# Nanobody mutations at the surface of Sm D2

The target is small nuclear ribonucleoprotein Sm D2 from Protostomia.

Target sequence: MSVQKPKSEMTSEELSKLEEEEFNTGPLSVLTQSVKNNTQVLINCRNNKKLLGRVKAFDRHFNLVLENVKEMWTEIPKSGKGQKKSKPVNKDRYISKMFLRGDSVILIIRNPLAGPNK

Starting nanobody, numbered sequentially along the chain: QVQLQESGGGLVQAGGSLRLSCTTSGFTFGHFLLSWFRQAPGEEREFVGAIWTIMDSTDYADSVEGRFTISRDNAKNTFYLQMNSLKTEDTAVYYCARVDLAELLRGAPNPKVVWGQGTQVTVSS

All structures and outcomes here are computed predictions, and none has been checked by experiment.

## Trial 1: S35→D and D59→F

What happens when the nanobody gains an aspartate in CDR1 and trades one for phenylalanine in CDR2?

Prediction: The pair ranks far lower than the starting design, which remains the incumbent. S35 only grazes target N111 and L113, while D59 rests against target Q40 and forms a salt bridge with R54. The variant has no reliable pose. Phenylalanine cannot keep that bridge, but either mutation could be responsible.

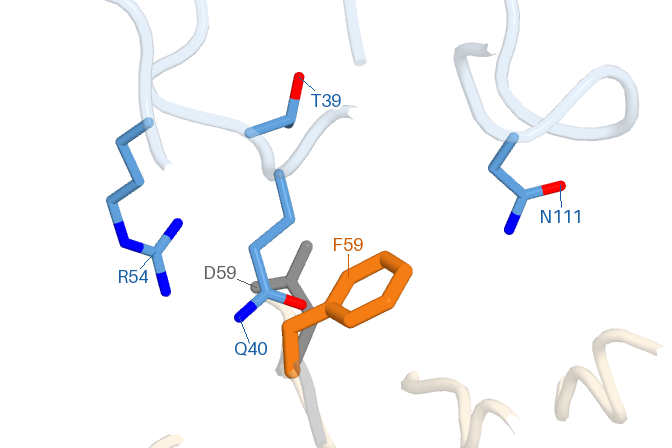
D59→F is overlaid on the earlier pose near target T39, Q40 and R54, with the old side chain gray, the new one orange and target residues blue. Only one of the repeated predictions is pictured each time, with dashes for its possible hydrogen bonds; the text goes by what most predictions agree on, which may be fewer bonds.

## Trial 2: W52→M

How does methionine compare with tryptophan at this CDR2 position?

Prediction: With W52→M, predicted affinity falls sharply. The tryptophan hydrogen-bonds to target Q40 and covers the hydrophobic strand residues L42, L52 and I109. The variant cannot be placed with confidence, plausibly because methionine supplies neither the broad ring nor its hydrogen-bond donor.

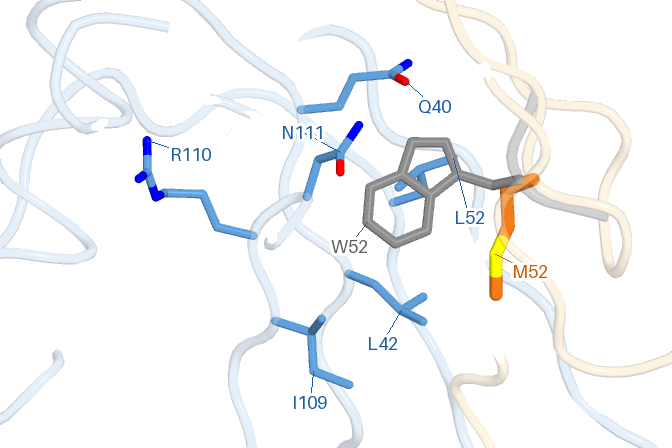
W52→M is laid onto the earlier pose among target Q40, L42, L52 and I109.

## Trial 3: S57→H

What follows when a CDR2 serine becomes histidine?

Prediction: S57→H is predicted to impair binding severely. Serine makes a hydrogen bond to target Q40, and no dependable pose emerges for its replacement. Histidine can form hydrogen bonds too, so its bulk or geometry is the likelier problem.

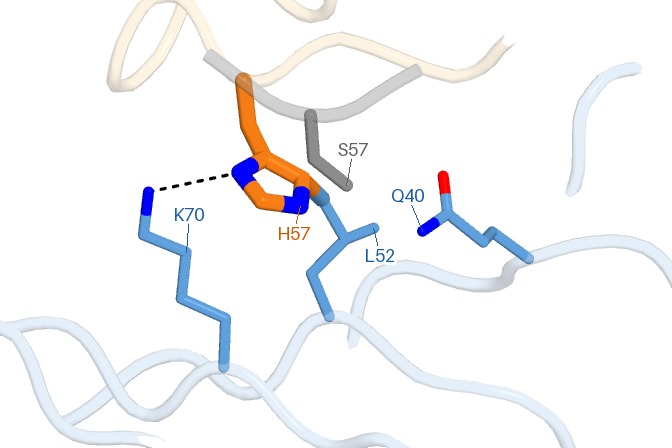
S57→H appears beside target Q40, L52 and K70.

## Trial 4: W52→S and S57→V

How does CDR2 fare with serine at 52 and valine at 57?

Prediction: This variant underperforms badly in silico, and its binding mode is unresolved. The mutations remove the ring that covers target L42, L52 and I109, along with the hydroxyl at 57 that bonds to target Q40. Both losses may contribute.

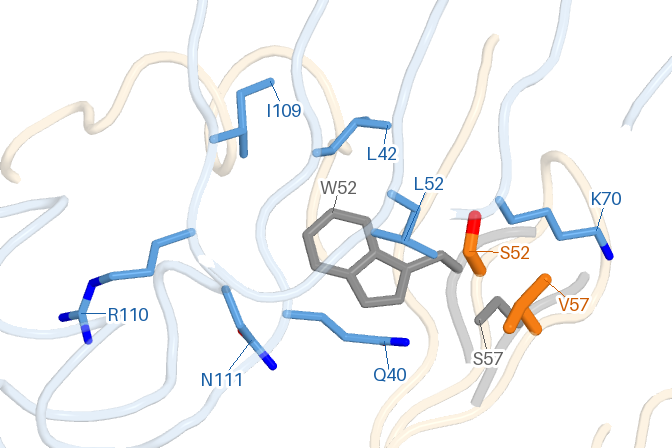
W52→S and S57→V are superimposed on the earlier pose near target Q40, L42, L52 and K70.

## Trial 5: M55→F

What does an aromatic ring do in place of the CDR2 methionine?

Prediction: M55→F ranks about level with the incumbent and is not kept. Methionine touches target K50, L51, L52, K70 and M72, with a backbone hydrogen bond to K70. Phenylalanine retains only the packing against L52, K70 and M72, and binder I54 leaves target L42. Fewer contacts need not mean a lower rank.

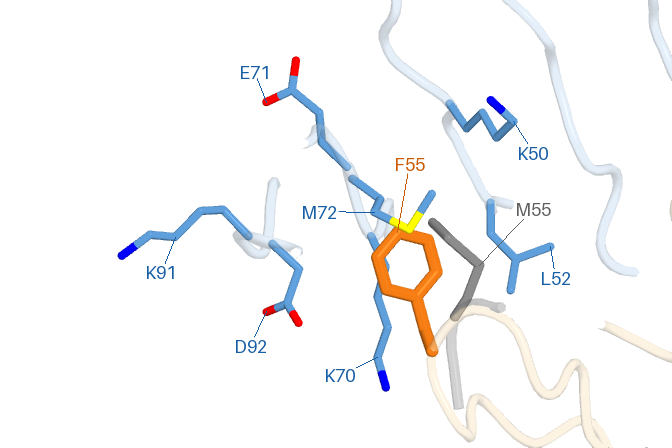
M55→F is shown with target K50, L52, K70 and M72.

## Trial 6: S35→D and L104→D

What is the effect of placing aspartates in both CDR1 and CDR3?

Prediction: Together they are predicted to destabilize the complex. S35 lies at the edge of target N111 and L113, and L104 leans on target I109. The new pose is uncertain. Charges near these hydrophobic side chains may be costly to bury, though the two effects cannot be separated.

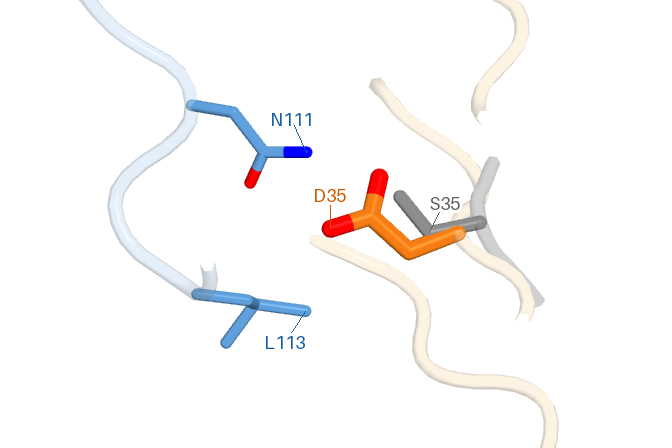
S35→D is overlaid on the earlier pose beside target N111 and L113.

## Trial 7: S35→L

How does leucine fare at the same CDR1 position?

Prediction: S35→L ranks far lower. Serine's faint contact with target N111 and L113 might suggest space to fill, yet leucine yields no trustworthy pose. The site may be too tight for it, or may favor a hydroxyl.

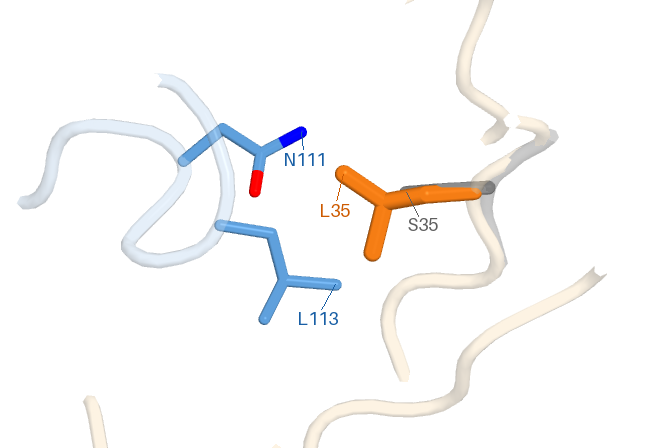
S35→L is placed on the earlier pose next to target N111 and L113.

## Trial 8: L33→I

What comes of exchanging a CDR1 leucine for its isomer?

Prediction: L33→I is predicted to improve binding, and the variant becomes the incumbent. Both side chains rest on target N111. Elsewhere, binder W52 gains contact with target R110 and N111, while binder I54 and M55 lose target L42 and L51, respectively. Branching closer to the backbone may help seat the tryptophan.

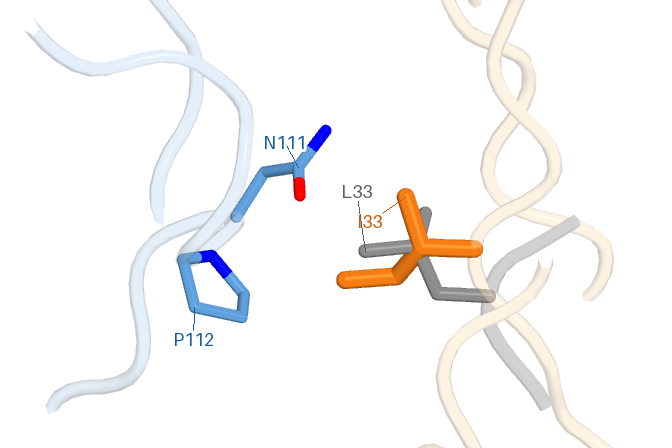
L33→I is drawn with target N111 and P112.

## Trial 9: I33→R and D59→I

What if CDR1 gains a positive charge while CDR2 gives up a negative one?

Prediction: Predicted affinity falls steeply for the pair, with no credible pose. In the incumbent, I33 touches target N111. D59 contacts target T39, hydrogen-bonds to the backbone and side chain of Q40, and pairs with R54. Isoleucine cannot reproduce that polar network, and arginine may also crowd position 33.

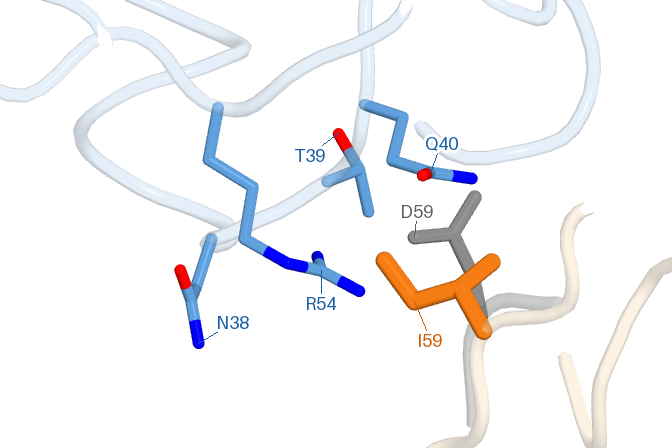
D59→I is laid onto the earlier pose near target T39, Q40 and R54.

## Trial 10: D59→T

How does a neutral, polar threonine compare with the CDR2 aspartate?

Prediction: D59→T alone is predicted to destabilize the complex greatly. Aspartate engages target Q40 and R54 at once, whereas the threonine variant cannot be positioned reliably. A hydroxyl offers hydrogen bonds but no salt bridge, which suggests that the carboxylate itself matters.

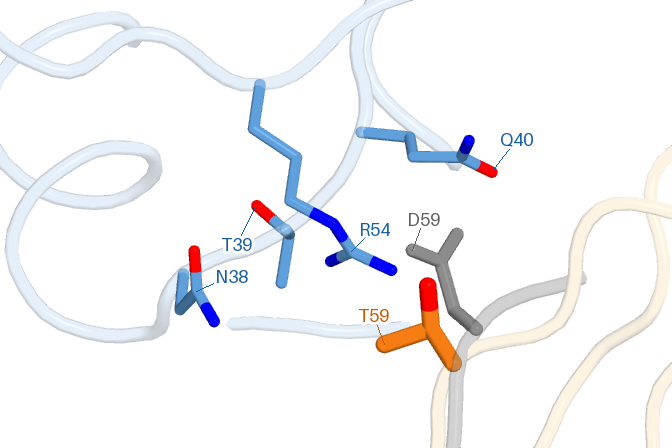
D59→T appears with target N38, T39, Q40 and R54.

## Trial 11: M55→F

How does phenylalanine at 55 fare now that the nanobody carries I33?

Prediction: This time M55→F underperforms the incumbent in silico. Methionine now lies against target K70, M72 and D92. Phenylalanine keeps K70 and M72 but exchanges D92 for L52, and binder D62 picks up target N117. The contacts do not clearly explain the decline, but the mutation's effect seems to depend on its background.

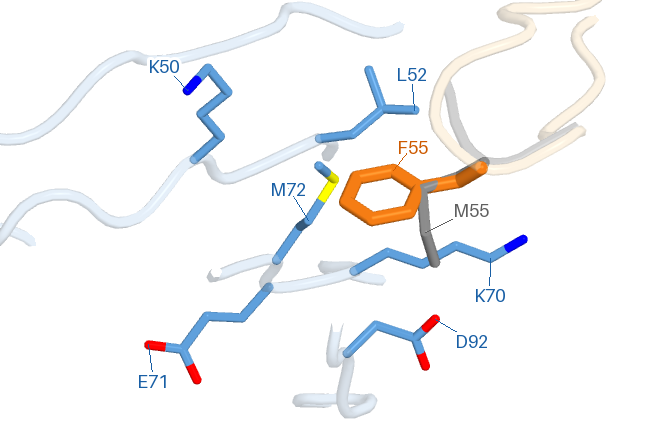
M55→F is shown among target L52, K70, M72 and D92.

## Trial 12: N110→R

What happens when an asparagine in the nanobody's CDR3 becomes arginine?

Prediction: Predicted affinity rises with N110→R, which is carried forward alongside I33. Neither side chain makes a lasting contact with Sm D2, so direct contacts do not explain the gain. An effect on loop shape or overall charge is possible.

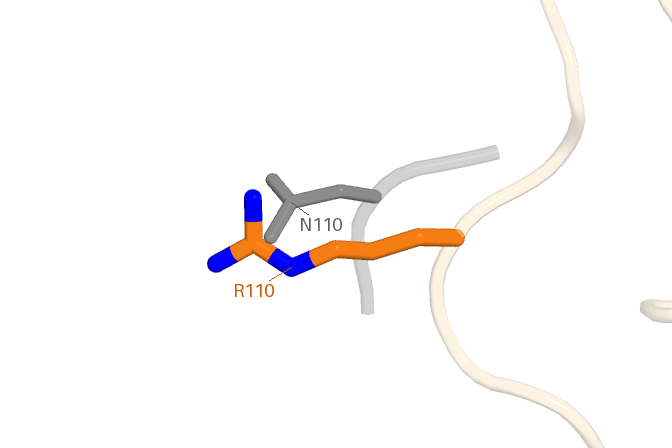
N110→R is shown with no target residue near enough to draw.

## Trial 13: M55→N and S57→L

What results from making CDR2 position 55 polar and position 57 hydrophobic?

Prediction: The combination is predicted to impair binding heavily, and its pose is undetermined. M55 lies along target K70, M72 and D92, while S57 now hydrogen-bonds to target Q40 and K70. Asparagine offers less nonpolar surface and leucine has no hydroxyl, so either could account for the loss.

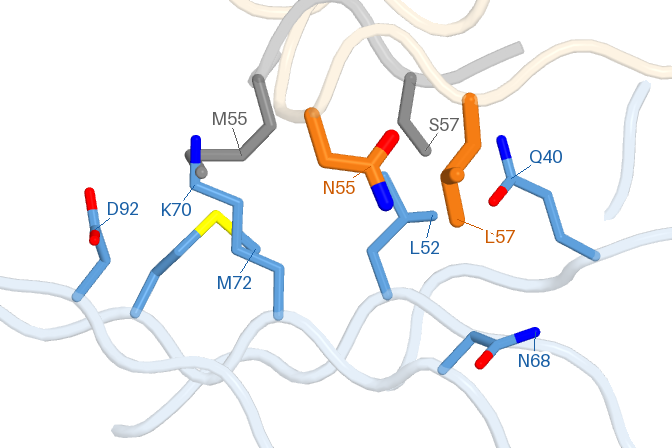
M55→N and S57→L appear near target Q40, K70, M72 and D92.

## Trial 14: S57→V and L105→E

How does valine in CDR2 combine with glutamate in CDR3?

Prediction: The double mutant ranks far lower. V57 touches target L52 and K70 but lacks serine's hydrogen bonds. E105 keeps leucine's contact with target I109 and turns its packing against K50 into a salt bridge. Binder W52 gains a hydrogen bond to target Q40, while binder S35 and T58 lose theirs to target N111 and R54. The new salt bridge does not guarantee a net gain, and neither mutation can be blamed alone.

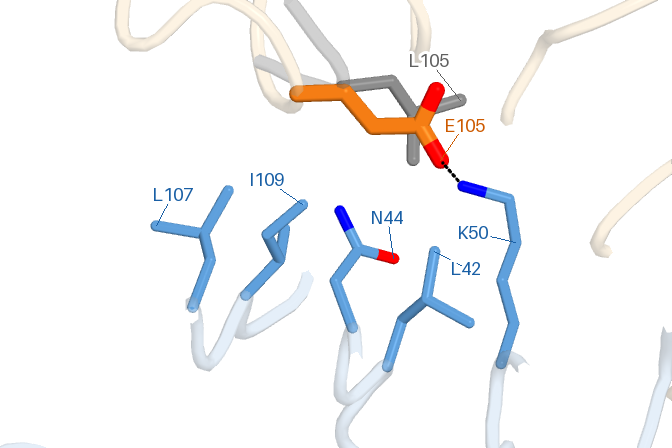
L105→E is drawn with target L42, K50, L107 and I109.

## Trial 15: S35→T and R98→A

What do threonine in CDR1 and alanine in CDR3 do together?

Prediction: The pair outperforms the incumbent in silico, and both mutations are kept. T35 preserves the hydrogen bond that S35 now makes to target N111 and adds packing against L113, which binder V99 stops touching. Position 98 has no persistent target contact before or after. This trial alone cannot divide the credit.

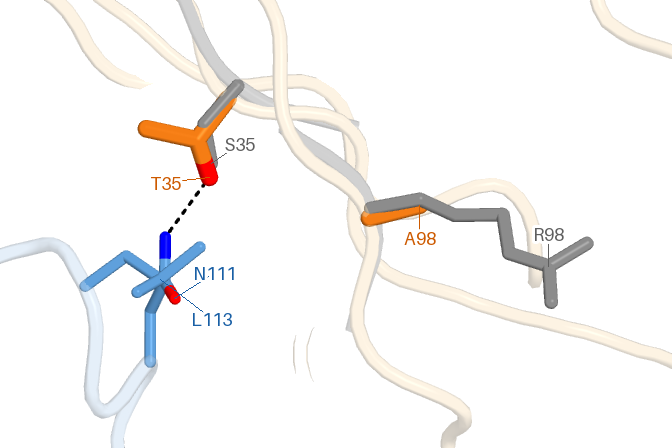
S35→T and R98→A are shown with target N111 and L113.

## Trial 16: T35→S

What if nanobody position 35 returns to serine while A98 stays?

Prediction: T35→S ranks lower. The hydrogen bond to target N111 survives, but the packing against L113 disappears. CDR2 contacts shift too: W52 gains a bond to target Q40, M55 trades target D92 for K50, and S57 loses target K70. The reversal isolates a benefit from threonine, probably through its methyl group.

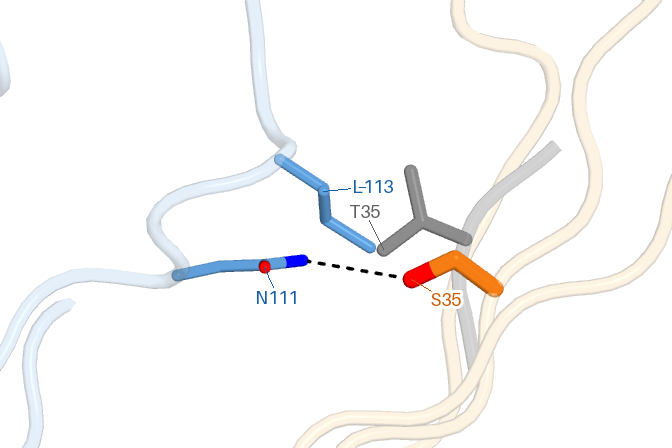
T35→S appears beside target N111 and L113.

## Trial 17: T35→V and M55→H

How does the nanobody respond to valine in CDR1 and histidine in CDR2?

Prediction: These mutations are predicted to destabilize the complex severely, leaving no convincing pose. Valine resembles threonine in shape but cannot make its hydrogen bond to target N111. Histidine puts a polar ring where flexible methionine meets target K70, M72 and D92. Their separate costs are unknown.

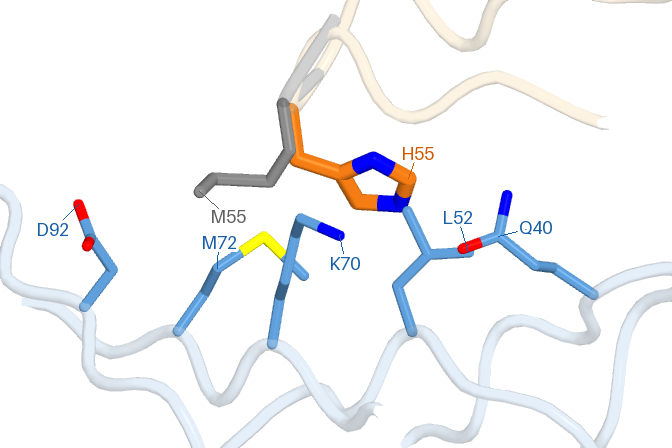
M55→H is overlaid on the earlier pose near target K70, M72 and D92.

## Trial 18: T35→G

What happens with no side chain at this CDR1 position?

Prediction: T35→G brings a large fall in predicted affinity. Glycine loses the hydrogen bond to target N111 and only brushes L113. Among other shifts, binder I33 reaches target L113 and binder S57 loses its bond to target K70. The drop exceeds that for serine, suggesting that the hydroxyl contributes as well as the methyl.

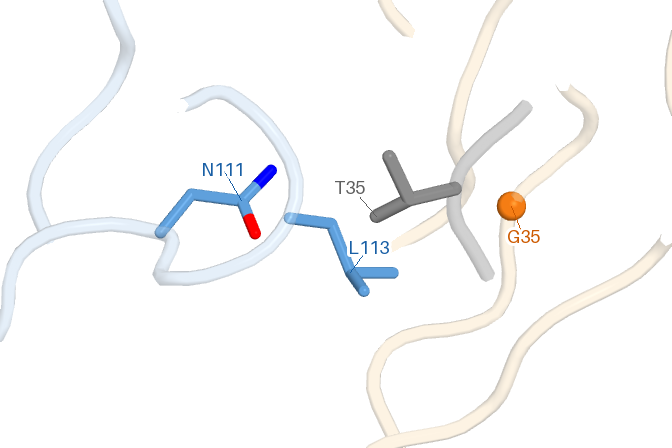
T35→G is drawn next to target N111 and L113.

## The final design

The best design comes from trial 15 and carries L33→I, S35→T, R98→A and N110→R. It ranks far higher than the start, and its interface is predicted with confidence.

Final sequence: QVQLQESGGGLVQAGGSLRLSCTTSGFTFGHFILTWFRQAPGEEREFVGAIWTIMDSTDYADSVEGRFTISRDNAKNTFYLQMNSLKTEDTAVYYCAAVDLAELLRGAPRPKVVWGQGTQVTVSS

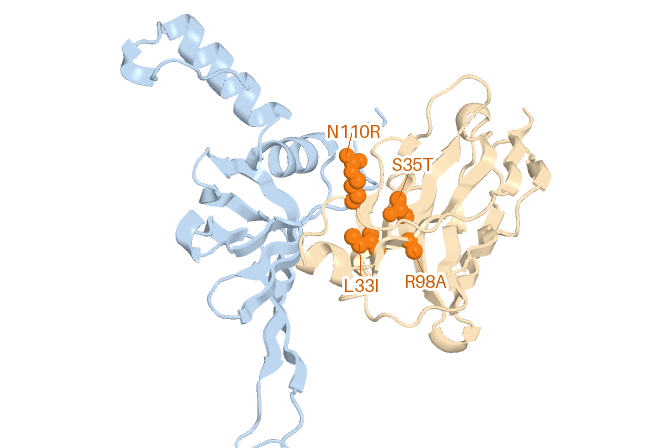
The whole complex shows Sm D2 in pale blue and the nanobody in pale orange, with side chains that differ from the start as orange spheres.

## What Sm D2 wants from a binder

The predictions favor a CDR2 that combines a broad aromatic surface with compact polar groups. Binder W52 covers target Q40, V41, L42, L52, R110 and N111. D59 supplies a carboxylate for target Q40 and R54, and S57 a small hydroxyl for target Q40 and K70. At 55, flexible methionine suits target K70, M72 and D92, and phenylalanine at best matches it.

Along the target loop from N111 to L113, the models prefer isoleucine at binder position 33 and threonine at 35, where it both hydrogen-bonds and packs. Binder F37 and V113 also meet target L113, while V99, L101, L104 and L105 form a hydrophobic face toward target L42, I109 and P112, though none of these is tested alone. Arginine is favored at binder position 110 without a steady contact, and the contribution of A98 remains unknown.

The predictions argue against shrinking W52, neutralizing D59, enlarging S57, or placing leucine or glycine at 35. Acidic residues at 35, 104 and 105 also look unfavorable, although that evidence comes only from paired mutations.